Our target is the UPF0235 protein Pden_2174, from Alphaproteobacteria: MTDLSHLARPGAEIAVRVTPRASRNAVILDGEAIRVTVTTVPEDGKANAAVVKLLAKALGVAKSRLVLVRGATARDKLFRID

We start from this 122-residue nanobody: EVQLVESGGGVVQPGGSLRLSCAASGFTFSTGNMYWYRQAAGIERELIASISSDGSADYADSVKGRFTISRDNSENTMYLQMNSLRAEDTGLYYCVKYQISLRGGISGRFVWGQGTLVTVSS

Backbone model:
Amino acid sequence: MTDLSHLARPGAEIAVRVTPRASRNAVILDGEAIRVTVTTVPEDGKANAAVVKLLAKALGVAKSRLVLVRGATARDKLFRID
Amino acid sequence: EVQLVESGGGVVQPGGSLRLSCAASGFTFSTGNMYWYRQAAGIERELIASISSDGSADYADSVKGRFTISRDNSENTMYLQMNSLRAEDTGLYYCVKYQISLRGGISGRFVWGQGTLVTVSS
Repeated sequence: MTDLSHLARPGAEIAVRVTPRASRNAVILDGEAIRVTVTTVPEDGKANAAVVKLLAKALGVAKSRLVLVRGATARDKLFRID
Repeated sequence: EVQLVESGGGVVQPGGSLRLSCAASGFTFSTGNMYWYRQAAGIERELIASISSDGSADYADSVKGRFTISRDNSENTMYLQMNSLRAEDTGLYYCVKYQISLRGGISGRFVWGQGTLVTVSS
């Protein structure tokens, strides 16, 4: 499990690339970029909910503090920590 | 393209001081968090200090009270003041930034400098 807690400051922005239909749920560093793998299908809120759960855990913040700012229907997503 | 260039490393005796600099170019320096990492031979890179865009700083326990991170947005430069140096502080010191780009989509990546060597020995 990748520890991203050093990024968890109010107002910080986190960009992730999501891989749906993966074999496992994980937050990993792919080179110098953050990738989130989820086992769920890519459509609708199921993948987004899984991503929020995983990313919040890696950041050490409550899920309610993560705001999906951009990329709701895209694999590249931008989150902000409120 | 974002580039980070560290300088200020050198050889110093225990108890001495050094000031490292990280010159940033290719993007607006005033945004985003920046970090200092270090790596001793045979050991994983260690996050030792972070600074946010508003100047708020955080430190690893191993350096707290001895090291001070700062930034000068007008010069696009981050600094690490290292006091009371110990042999265990020897290593390669890296400047790091997490860079967000919204041009043509959403991307984010960690950008690393080349490192500057600090040697603390008698």

The site includes the target's S5 to R9 stretch, strand residues E13 to A15, the region from L29 to I34, and a patch around R70 and L78. The nanobody meets the first stretch largely through CDR1, CDR2 and its framework, and the rest mainly through CDR3. Numbering runs sequentially along each chain, with no antibody scheme.

Every structure and every change in binding here is computed, not measured. Each candidate is built on the best design so far, the incumbent, and mutations always refer to the binder.

## Candidate 1: D58R

Taken on its own, D58R is predicted to favor binding. This CDR2 aspartate only grazes target R9, whereas arginine hydrogen-bonds to the backbone of target S5. A longer side chain that donates hydrogen bonds probably makes the difference. We carry R58 forward.

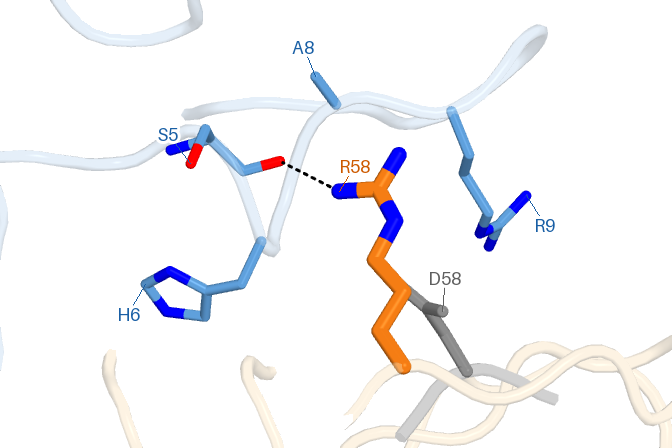
D58R beside target S5, H6, A8 and R9, with the old side chain gray, the new one orange and target residues blue. In every panel, a dashed line is a polar contact in that particular model; the text counts only contacts that most of the models share.

## Candidate 2: R58S

For R58S, the computed call is worse. Serine hydrogen-bonds to target R9 but gives up the bond to the target's S5 backbone, apparently a poor exchange. R58 stays.

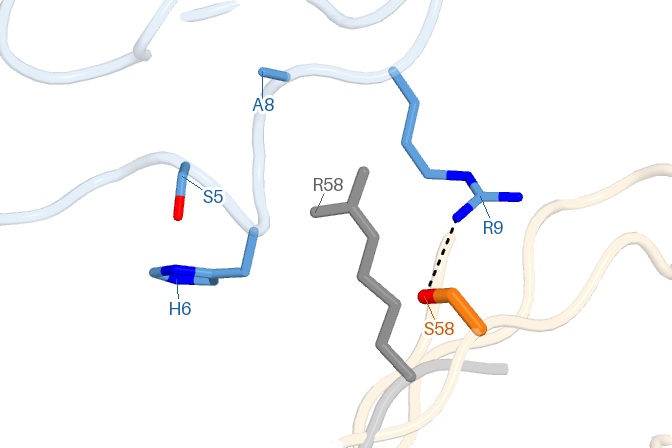
R58S with target S5, H6, A8 and R9.

## Candidate 3: F110D

Relative to the incumbent, F110D makes the predicted interaction far weaker. This CDR3 phenylalanine rests against target L7, L29, E32 and I34, and pairs backbone to backbone with E32. The aspartate variant has no reliable placement. Putting a negative charge among hydrophobic groups and beside a glutamate is plausibly costly.

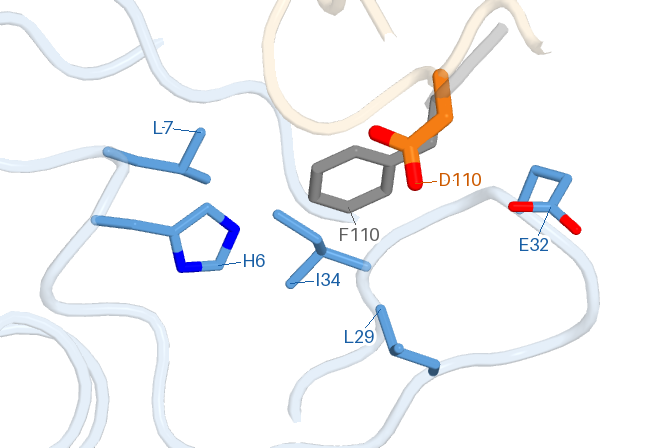
F110D overlaid on the earlier pose, with target H6, L7, L29, E32 and I34.

## Candidate 4: F110H

With the incumbent as the baseline, F110H raises predicted affinity. Histidine gives up the contacts with target L7, L29 and I34 but keeps the packing and backbone pairing with E32. It also adds hydrogen bonds to target H6 and the E32 backbone, which suggests that a polar ring suits this spot.

Other binder residues adjust. W112 trades its hydrogen bond with target E32 for one to the G31 backbone, Y35 loses contact with target L7, and Y37 loses a hydrogen bond to target H6. The incumbent is now D58R/F110H.

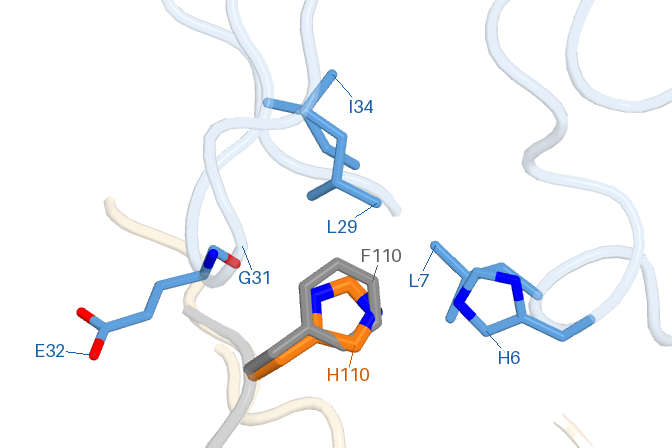
F110H among target H6, L7, L29, G31, E32 and I34.

## Candidate 5: R58E

By itself, R58E appears to strongly disfavor binding in the model. In the current incumbent, R58 hydrogen-bonds to the backbone of target A8 and lies against R9, despite their shared positive charge. Glutamate holds no stable contact. Binder S52 also loses its packing against target R9, and binder W112 its bond to target G31. Charge pairing alone would have misled us here.

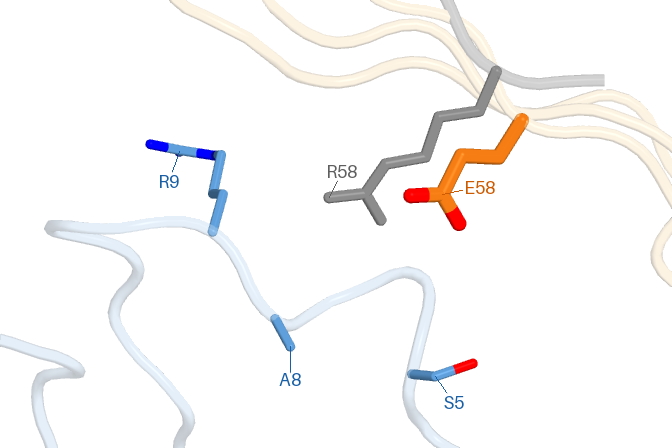
R58E with target S5, A8 and R9.

## Candidate 6: I106N

The prediction for I106N is far worse. This CDR3 isoleucine nestles against target R70, D76, K77 and L78, and with asparagine the binding arrangement becomes uncertain. Three of those neighbors are charged, but arginine and lysine have long hydrocarbon stems, so the patch probably prefers a nonpolar partner.

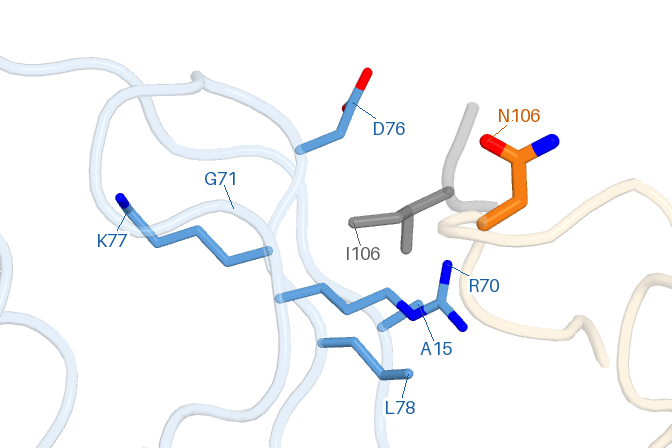
I106N overlaid on the earlier pose, near target R70, D76, K77 and L78.

## Candidate 7: R109N

Compared with the incumbent, R109N makes the modelled interaction much weaker. In CDR3, R109 leans on target E32 and forms a salt bridge with it. The variant cannot be placed with confidence, and its shorter, neutral side chain presumably cannot replace that pairing.

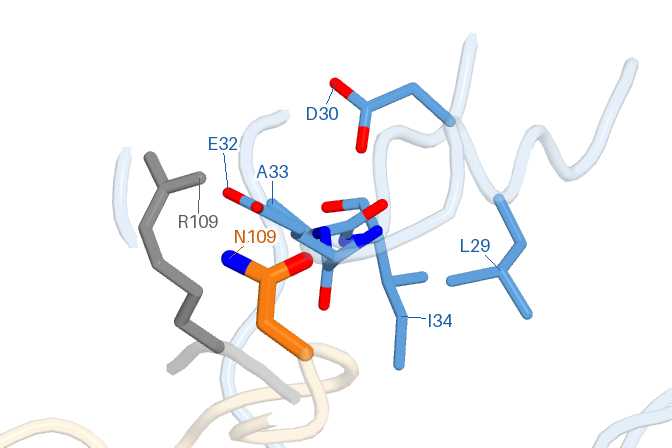
R109N overlaid on the earlier pose, with target L29, D30, E32, A33 and I34.

## Candidate 8: I106F

Against the incumbent, I106F sharply lowers expected affinity. Phenylalanine touches the same target residues as isoleucine: R70, D76, K77 and L78. Elsewhere, binder R58 loses its bond to the target's A8 backbone, and binder I100 loses contact with target I14. The local contacts don't explain the drop, though the larger ring may nudge the whole nanobody.

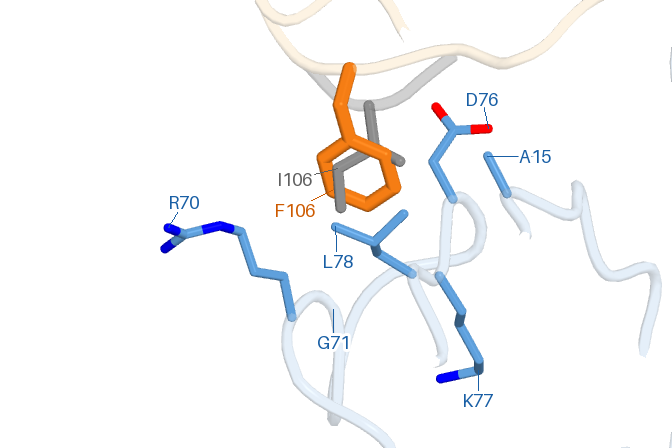
I106F near target R70, D76, K77 and L78.

## Candidate 9: R58D

Taken alone, R58D is predicted to strongly disfavor binding. Restoring the original aspartate removes arginine's contacts with target A8 and R9 and supplies nothing lasting in return. Binder S52 again comes off target R9. As with glutamate, an acid seems unable to do arginine's job of donating a hydrogen bond to the backbone.

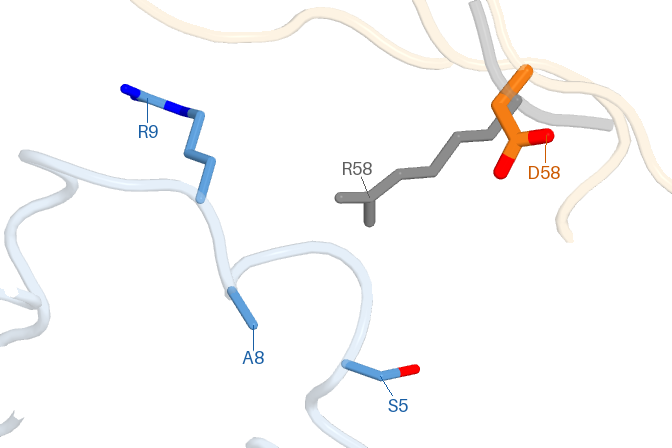
R58D with target S5, A8 and R9.

## Candidate 10: H110L

For H110L, the computed call is far worse. Leucine keeps the packing and backbone pairing with target E32 and touches L29, while binder Y35 regains target L7. But histidine's additional hydrogen bonds, to target H6 and the E32 backbone, disappear. Those bonds seem to outweigh the extra hydrophobic contact.

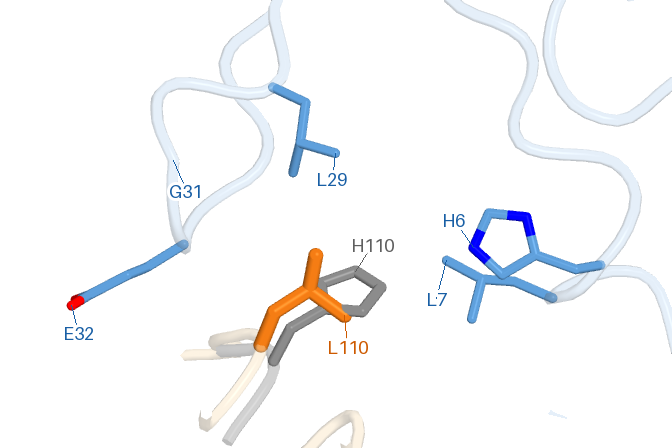
H110L among target H6, L7, L29, G31 and E32.

## Candidate 11: Y98F

Relative to the incumbent, Y98F makes the predicted interaction much weaker. This CDR3 tyrosine sits against target L7 and I34 and hydrogen-bonds to the A15 backbone. Phenylalanine lacks only the hydroxyl, yet no dependable complex emerges, pointing to that hydrogen bond as an anchor.

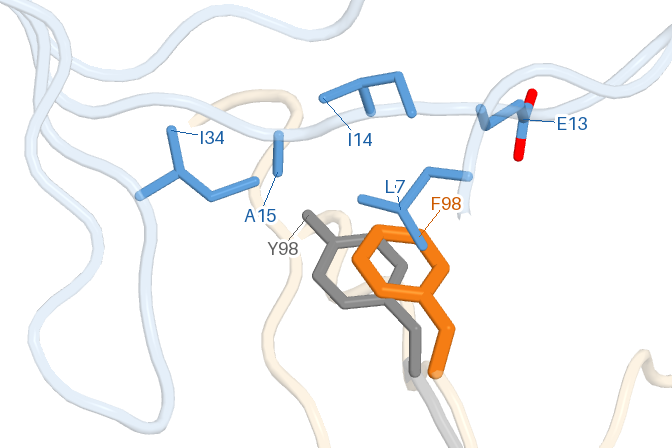
Y98F overlaid on the earlier pose, near target L7, A15 and I34.

## Candidate 12: I100F

With the incumbent as the baseline, I100F greatly lowers computed affinity. Also in CDR3, I100 fits against target E13, I14, A15 and L78. With phenylalanine the model settles on no clear arrangement, perhaps because the ring is too bulky for this strand surface.

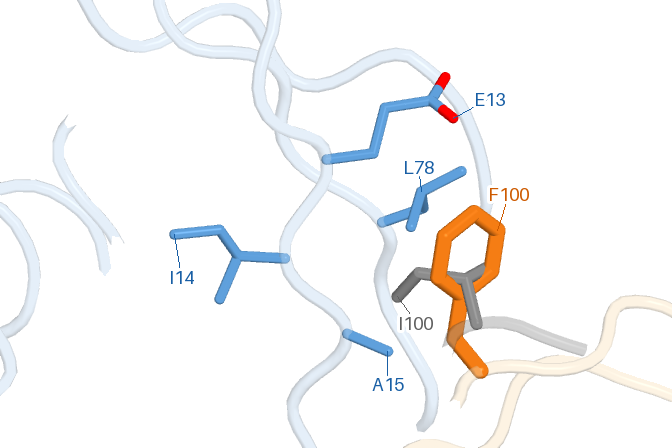
I100F with target E13, I14, A15 and L78.

## Candidate 13: I100H

On its own, I100H is expected to strongly disfavor binding. Isoleucine's fit against the target strands again gives way to an uncertain placement. Since a polar ring and a nonpolar ring both fare badly, the compact, branched shape probably matters.

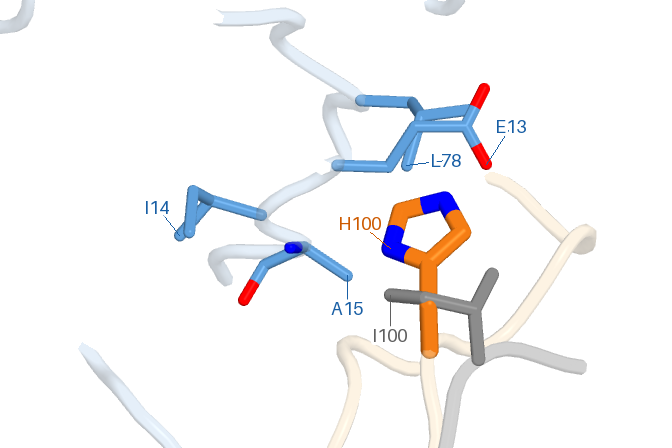
I100H overlaid on the earlier pose, with target E13, I14, A15 and L78.

## Candidate 14: S107D

The modelled verdict on S107D is far worse. This CDR3 serine merely brushes target A15, yet the aspartate variant has no trustworthy placement. So little contact doesn't explain the result, though the added charge might disturb the loop.

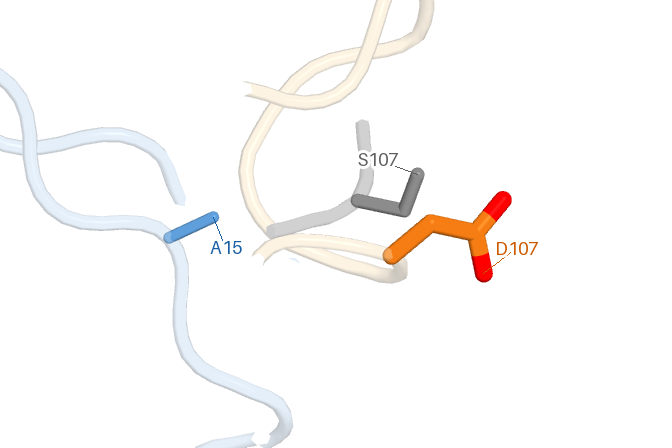
S107D overlaid on the earlier pose, beside target A15.

## Candidate 15: Y98M

Set against the incumbent, Y98M makes the computed interaction far weaker. Methionine is hydrophobic, but it has neither tyrosine's ring to lay against target L7 and I34 nor its hydroxyl for the A15 backbone. The binding geometry is uncertain, and both losses may contribute.

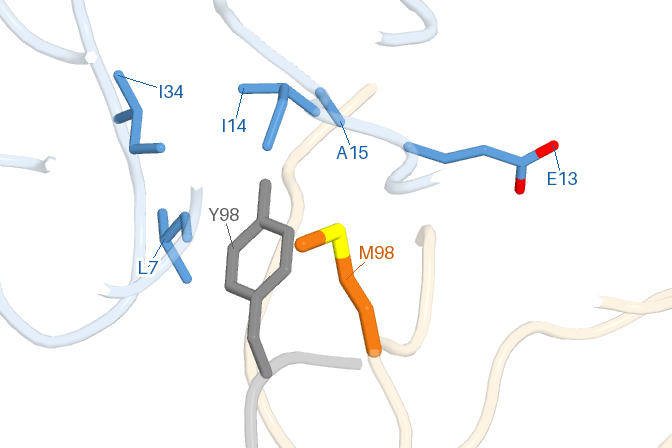
Y98M near target L7, A15 and I34.

## Candidate 16: Y98L

Starting from the incumbent, Y98L steeply lowers predicted affinity. Leucine cannot reproduce tyrosine's hydrogen bond to target A15 either, and no convincing complex results. Hydrophobic character alone appears insufficient beside target L7 and I34, so Y98 stays.

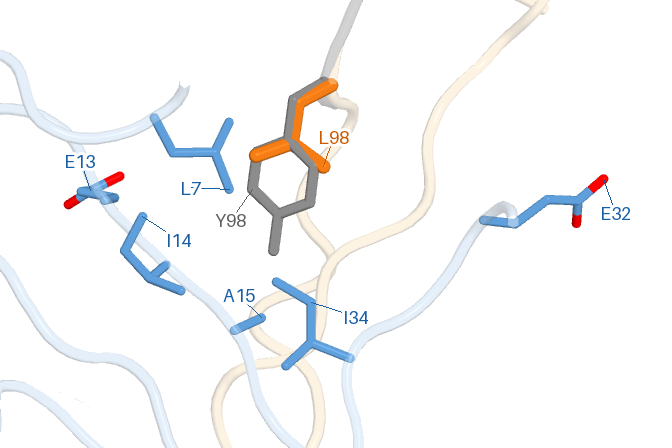
Y98L overlaid on the earlier pose, near target L7, A15, E32 and I34.

## What this target wants

The best design overall is D58R/F110H: EVQLVESGGGVVQPGGSLRLSCAASGFTFSTGNMYWYRQAAGIERELIASISSDGSARYADSVKGRFTISRDNSENTMYLQMNSLRAEDTGLYYCVKYQISLRGGISGRHVWGQGTLVTVSS

It is predicted to bind far better than the starting nanobody, and its interface is modelled with confidence.

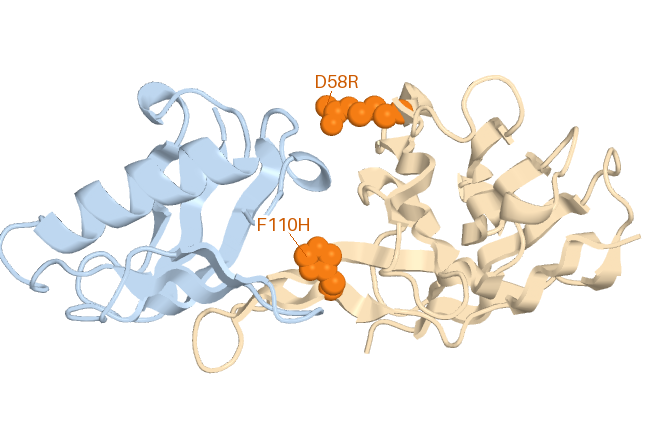
The whole final complex, with the target pale blue, the binder pale orange and the changed side chains, R58 and H110, as orange spheres.

The predictions favor binder side chains that hydrogen-bond to the target's backbone: arginine at 58 for A8, tyrosine at 98 for A15, and histidine at 110 for E32, with a further bond to target H6. They also favor branched, nonpolar isoleucines at 100 and 106, a positive arginine at 109 opposite target E32, and a small, neutral serine at 107. Binder Y35, L47, S50, S52 and W112 complete the interface, but were never varied.

The same predictions argue against acids at 58, 107 and 110, rings at 100 and 106, asparagine at 106 or 109, and purely hydrophobic replacements for Y98 or H110. They also suggest looking beyond a neighbor's charge: beside target R9, the best residue tried is another arginine.